Researcher: The target is a bacterial peptidase A2 domain-containing protein, possibly just one domain of it: MGRVRTDIKVNGKKCWTLFDSGAENTYVRQEVACPLSPQKLPKTIKSHLGGKAHKITHSCRLDAIVEGKWVMVDAYIIDEIGFDKKKRQPYDILFGARAMQQWGMELNLKKEKVELPYYPEEFMEF

The starting nanobody is: EVQLVESGGGVVQPGGSLRLSCVASRIGYRLNYVAWYRQTPGNQRDWLATIFPDGIGNYADSVKGRFTVSRDNAKNTVYLQMNSLRPEDTALYYCRDLVRDYWGQGTLVTVSS

Here is the predicted structure of the unmutated complex.
Amino acid sequence: MGRVRTDIKVNGKKCWTLFDSGAENTYVRQEVACPLSPQKLPKTIKSHLGGKAHKITHSCRLDAIVEGKWVMVDAYIIDEIGFDKKKRQPYDILFGARAMQQWGMELNLKKEKVELPYYPEEFMEF
Amino acid sequence: EVQLVESGGGVVQPGGSLRLSCVASRIGYRLNYVAWYRQTPGNQRDWLATIFPDGIGNYADSVKGRFTVSRDNAKNTVYLQMNSLRPEDTALYYCRDLVRDYWGQGTLVTVSS
Repeated sequence: MGRVRTDIKVNGKKCWTLFDSGAENTYVRQEVACPLSPQKLPKTIKSHLGGKAHKITHSCRLDAIVEGKWVMVDAYIIDEIGFDKKKRQPYDILFGARAMQQWGMELNLKKEKVELPYYPEEFMEF
Repeated sequence: EVQLVESGGGVVQPGGSLRLSCVASRIGYRLNYVAWYRQTPGNQRDWLATIFPDGIGNYADSVKGRFTVSRDNAKNTVYLQMNSLRPEDTALYYCRDLVRDYWGQGTLVTVSS
């Protein structure tokens, strides 16, 4: 669907992030995942990403600041996500559609920005 | 400042085995979350294996079944056991601490007749 690239903050550090509405799940590159307390999955998961099969053995909780707003999502730890040739660096995070929906995010493709018009300032449980 | 030190590289015939070791230069720095890479001239470093803090290894498809990553906590050492070596495994091998992003200088492995 659409892609936007921007830094997000994870424990105060910038992480080069691909927001991709065509990917359901969120992934963190293993080199960035240490402060995220990697946890072993009960079974190995296969993920096809970037035309390559990846074996996923661990996950983490990703706490991040996106456009000044705190979010938390479950993420899989992966060996590689891809390389941004224009920025000359790897993607640290692939931020997926499920997480964007959870936190009320939309991609503004024209402005190349992530917007949070539906960020949940409170939860209504009736 | 901490540097990692690889050792155990050398020349081996095809089908042979080598065990690489990775230690930290500073006593007291615990190796806990470590990855192995290799590099041939003119190419980027390729990821091979990672040992996670829980001791579980994950492997690139190119080395799965032939390479094993392990850790000896008493010696504070991470190992890469390489079996069934092929000429295409010839490379400079690096360990990397993923906690603080420390690297070693590499150890050369040459697989040739």

How does it sit?

Modeller: All structures and outcomes here are computed, not measured. Numbering runs sequentially along each chain, without an antibody scheme.

In CDR1, Y33 hydrogen-bonds to the target's Q30 backbone and rests on C34 and P38. In CDR2, T50, D54 and N58 hydrogen-bond to the target's Q30, H58 and K55 backbone respectively, with F52 and I56 also against H58. Framework W47 covers the target's Q30 and D79. The target's E31 takes a hydrogen bond from framework Y37 and a salt bridge from R96 in CDR3, where L98 lies against E31 and V99 against C34.

Researcher: What does F52Y do in the first round?

Modeller: It is predicted to bind worse. F52 lies against the target's P38, H58 and I77, and the tyrosine variant has no reliable pose. The added hydroxyl may be hard to accommodate there.

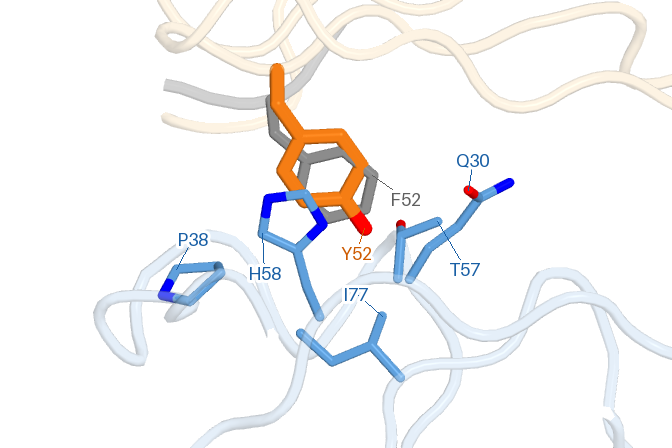
F52Y near target Q30, P38, T57, H58 and I77, with the old side chain gray, the new orange and target residues blue. Throughout, dashed lines are the polar contacts of just the one model drawn; only those that persist from model to model count as bonds in the text.

Researcher: And Y33R with F52T?

Modeller: Predicted affinity decreases. The model cannot place this variant confidently. Both substitutions remove rings that meet the target's P38, so lost packing is plausible, though their effects cannot be separated.

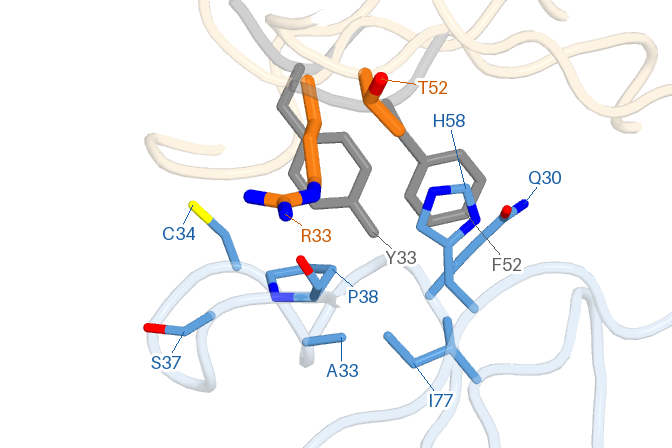
Y33R and F52T, overlaid on the earlier pose, near target Q30, C34, P38, H58 and I77.

Researcher: What about G57T, in CDR2?

Modeller: It is less likely to bind, by the model, and its pose is uncertain. G57 has no steady target contact, so contacts don't explain this. The loop may need glycine's backbone freedom.

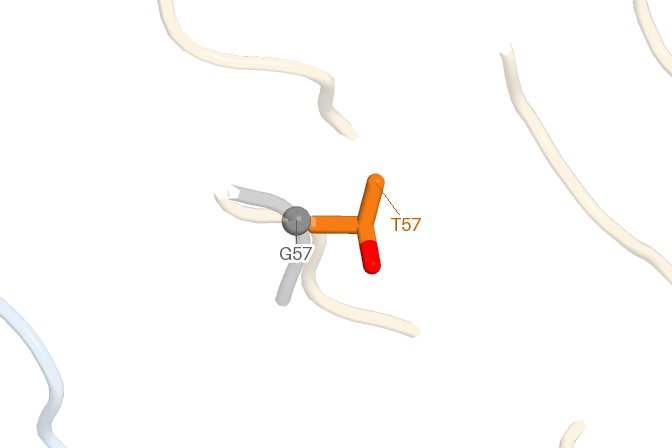
G57T, with no target residue close enough to draw.

Researcher: Next, N58I with L98T.

Modeller: The pair is predicted to bind worse, with no dependable pose. Isoleucine's side chain cannot make N58's hydrogen bond to the target's K55 backbone, and threonine offers E31 less surface than L98 does. Either could matter.

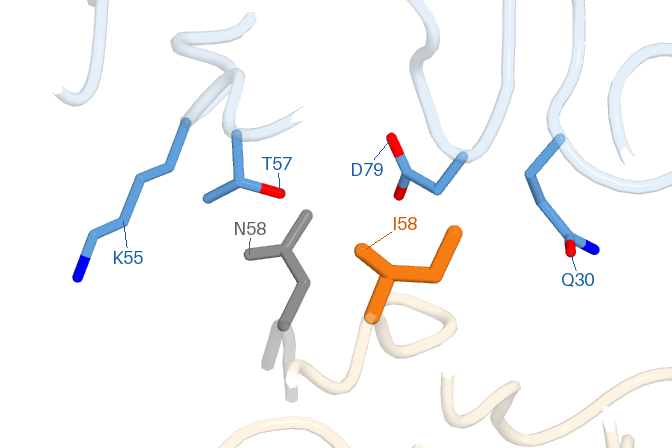
N58I near target Q30, K55, T57 and D79.

Researcher: How do Y33F and V99S fare?

Modeller: Predicted affinity is about unchanged, so the start remains the incumbent. F33 loses the hydrogen bond to the target's Q30 but stays on C34 and P38, while S99 only grazes C34. That suggests the ring at 33 matters more than its hydroxyl.

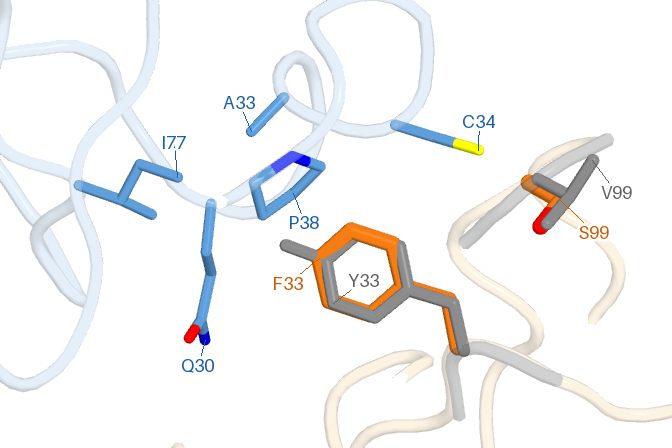
Y33F and V99S near target Q30, A33, C34, P38 and I77.

Researcher: And L98F?

Modeller: Predicted affinity falls. Leucine fits against the target's E31, whereas phenylalanine leaves the pose unresolved. A rigid ring may be too bulky here.

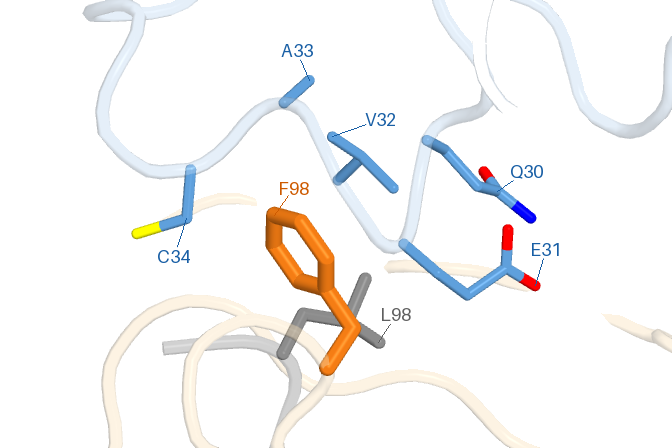
L98F, overlaid on the earlier pose, near target Q30, E31 and C34.

Researcher: What happens with D54G and L98I?

Modeller: Binding is predicted to be worse, and no clear pose emerges. Glycine removes the side chain that meets the target's H58, and isoleucine shifts the branch point beside E31. Neither is tested alone.

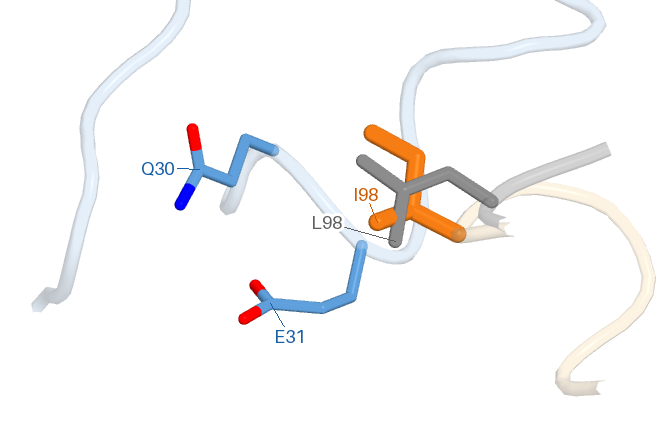
L98I, overlaid on the earlier pose, near target Q30 and E31.

Researcher: Then Y33R with D54G?

Modeller: By the model, binding is less likely. The placement is again unreliable. The variant gives up both the ring on the target's C34 and P38 and the aspartate that bonds to H58, so the cause is ambiguous.

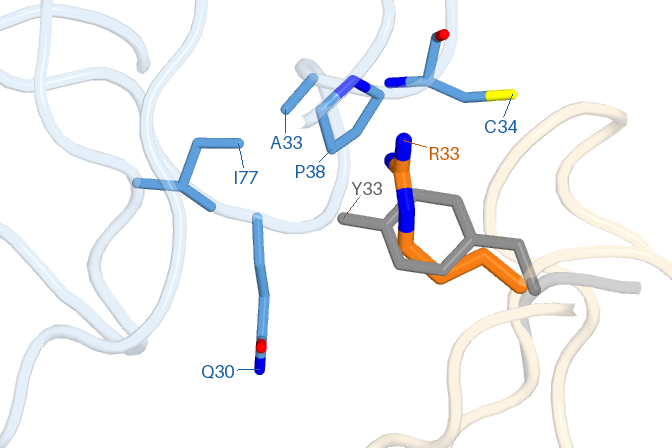
Y33R, overlaid on the earlier pose, near target Q30, A33, C34, P38 and I77.

Researcher: What about L98M?

Modeller: It is predicted to bind worse, without a trustworthy pose. Methionine is nonpolar and close to leucine in size, so the fit against the target's E31 may depend on leucine's particular shape.

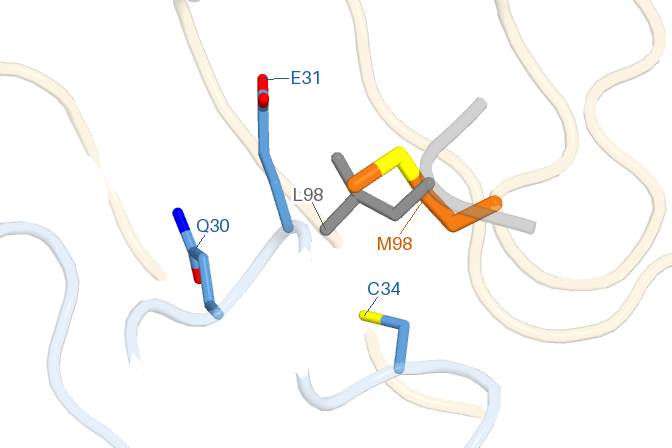
L98M near target Q30, E31 and C34.

Researcher: And Y33W with T50L?

Modeller: Predicted affinity increases, and this becomes the incumbent. W33 gives up the hydrogen bond to the target's Q30 but spreads over A33, C34 and P38. L50 packs against Q30 where threonine hydrogen-bonded. Broader nonpolar contact may explain the gain, though neither substitution can take the credit alone.

The neighbours shift too. The binder's G57 backbone replaces N58 in bonding to the target's K55, Y37 settles against E31, and I56 reaches T57. F52 leaves P38, and D54 keeps only its hydrogen bond to H58.

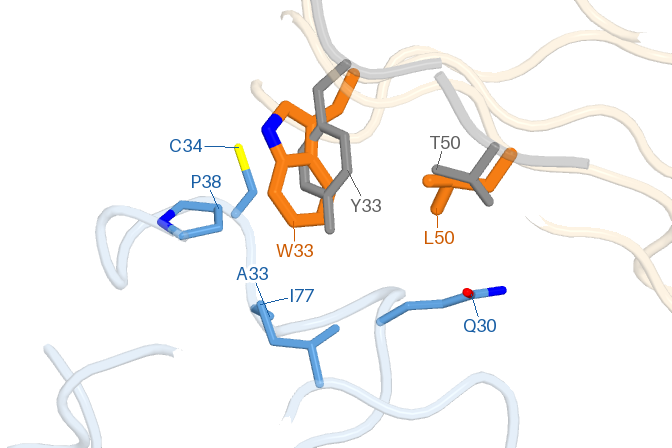
Y33W and T50L near target Q30, A33, C34, P38 and I77.

Researcher: On that background, what do I56T and V99G do?

Modeller: The variant is predicted to bind better and takes over as incumbent. Where isoleucine only packed against the target's K40, T56 hydrogen-bonds to it and still touches T57 and H58. A hydroxyl plausibly suits that lysine. G99 all but loses contact with C34, while W33 reaches I77 and R96's salt bridge to E31 firms up. The substitutions' separate shares are unknown.

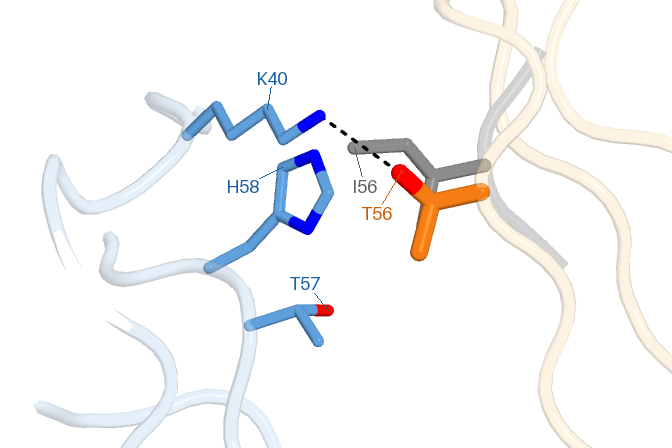
I56T near target K40, T57 and H58.

Researcher: Next, D54T with L98Y.

Modeller: Predicted affinity decreases sharply, and the pose is in doubt. Threonine may not reproduce D54's hydrogen bond to the target's H58. L98 only brushes Q30, E31 and C34 in the incumbent, but a tyrosine could crowd them.

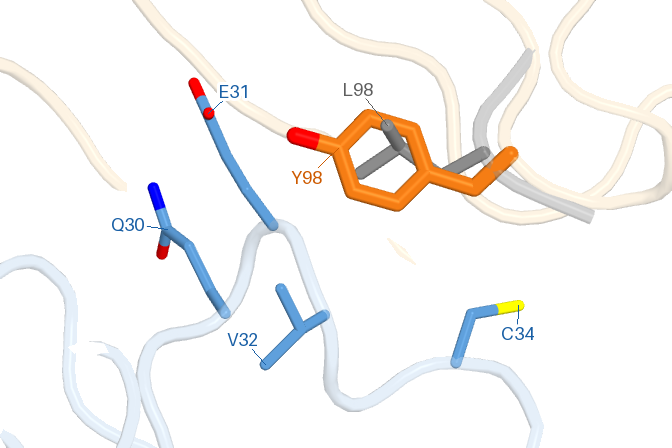
L98Y, overlaid on the earlier pose, near target Q30, E31, V32 and C34.

Researcher: And T56L with L98Y?

Modeller: That pair is far less likely to bind, by the model, with no settled pose. Leucine lacks the hydroxyl that bonds to the target's K40. L98Y is common to this round and the previous one, which makes it a suspect without isolating it.

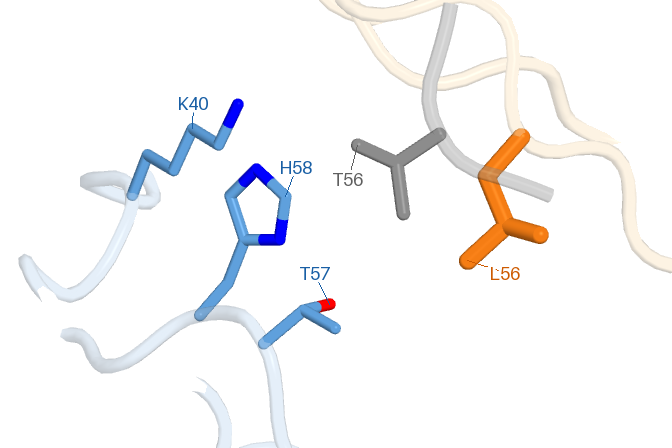
T56L near target K40, T57 and H58.

Researcher: What does P53S do, in CDR2?

Modeller: It is predicted to bind better and is carried forward. Neither residue steadily touches the target. Elsewhere, L98 returns to the target's E31 and W33 draws away from Q30 and I77. The contacts give no clear explanation; removing proline may let the loop relax.

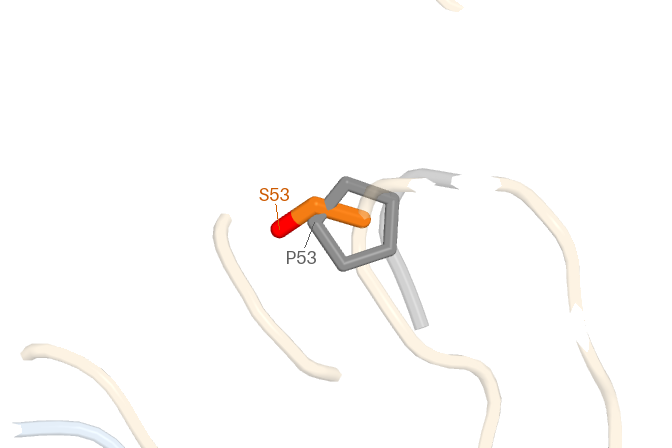
P53S, with no target residue close enough to draw.

Researcher: How about R96Y?

Modeller: Predicted affinity drops steeply. Arginine's salt bridge with the target's E31 disappears, and tyrosine makes no steady contact in its place. The binder's Y37 also loses its hold on E31.

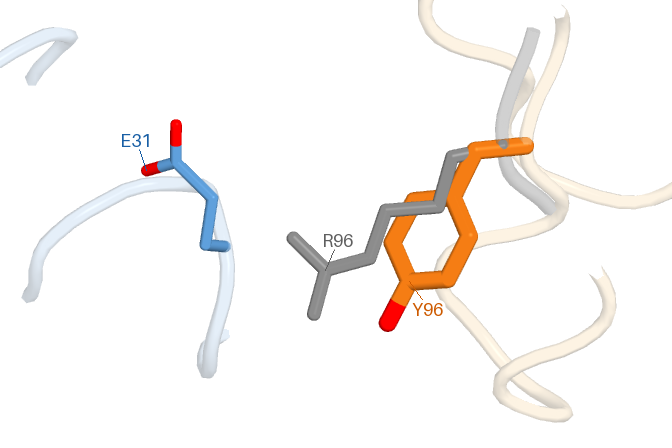
R96Y near target E31.

Researcher: And F52L?

Modeller: It is predicted to bind far worse. F52 packs against the target's H58, and with leucine the model finds no convincing pose. Given the tyrosine result as well, this site appears to favor a flat, wholly nonpolar ring.

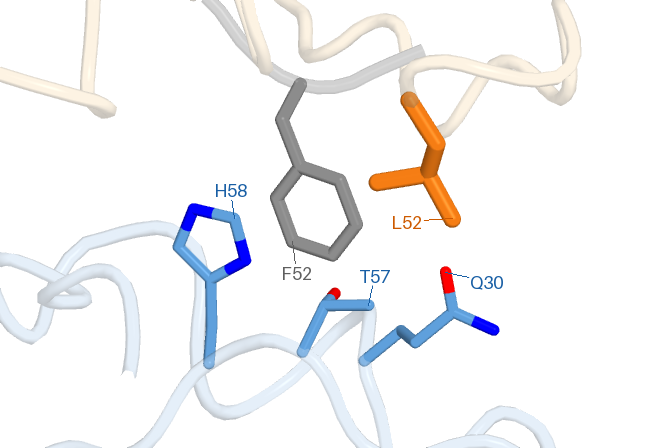
F52L near target Q30, T57 and H58.

Researcher: What about R96N?

Modeller: Binding becomes much less likely, by the model. Asparagine is short and neutral, and makes no lasting contact with the target. Since tyrosine also loses the link to E31, arginine's charge and reach are probably what count.

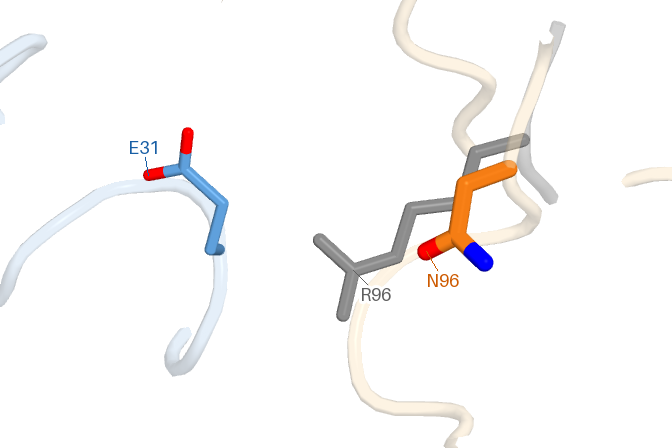
R96N near target E31.

Researcher: And F52L with G57L?

Modeller: Predicted affinity decreases greatly. L52 still touches the target's H58, but L57 loses glycine's backbone hydrogen bond to K55. The binder's T56 also lets go of K40, and W47 of D79. F52L is already costly alone, so G57L's share is unclear.

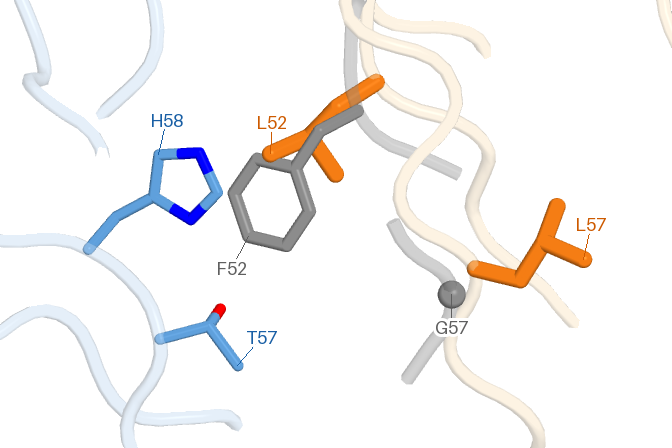
F52L and G57L near target T57 and H58.

Researcher: Which design comes out best overall?

Modeller: The one carrying Y33W, T50L, P53S, I56T and V99G: EVQLVESGGGVVQPGGSLRLSCVASRIGYRLNWVAWYRQTPGNQRDWLALIFSDGTGNYADSVKGRFTVSRDNAKNTVYLQMNSLRPEDTALYYCRDLGRDYWGQGTLVTVSS

It is predicted to bind far better than the start, with a confidently modelled interface. Here the binder's N32 also touches the target's C34, N58 hydrogen-bonds to Q30, and framework D61 forms a salt bridge with K52.

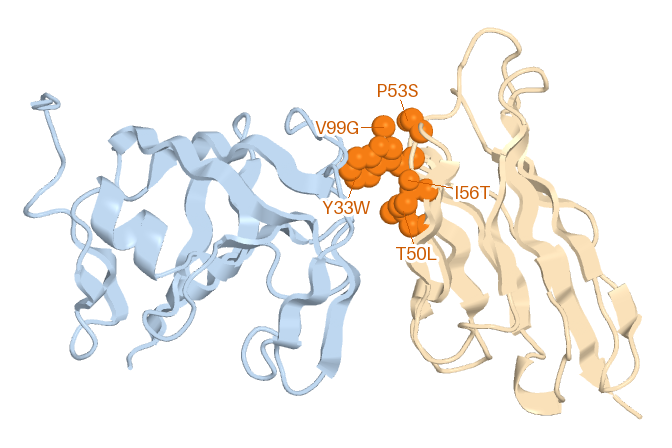
The final complex, target pale blue and binder pale orange, with side chains that differ from the start as orange spheres.

Researcher: So what does this target want from a binder?

Modeller: The predictions favor arginine at 96 for the target's E31, with Y37 and L98 alongside. They favor an aromatic ring at 33 over C34 and P38, best as tryptophan paired with L50 against Q30. Around the target's H58, they favor phenylalanine at 52, aspartate at 54 and a small hydroxyl-bearing residue at 56 to reach K40, though the evidence for 54 and 56 comes from paired substitutions. Serine is preferred to proline at 53, and 99 can be small.

They disfavor neutral replacements for R96, tyrosine or non-aromatic residues at 52, a side chain on G57, and exchanging L98, even for another nonpolar residue.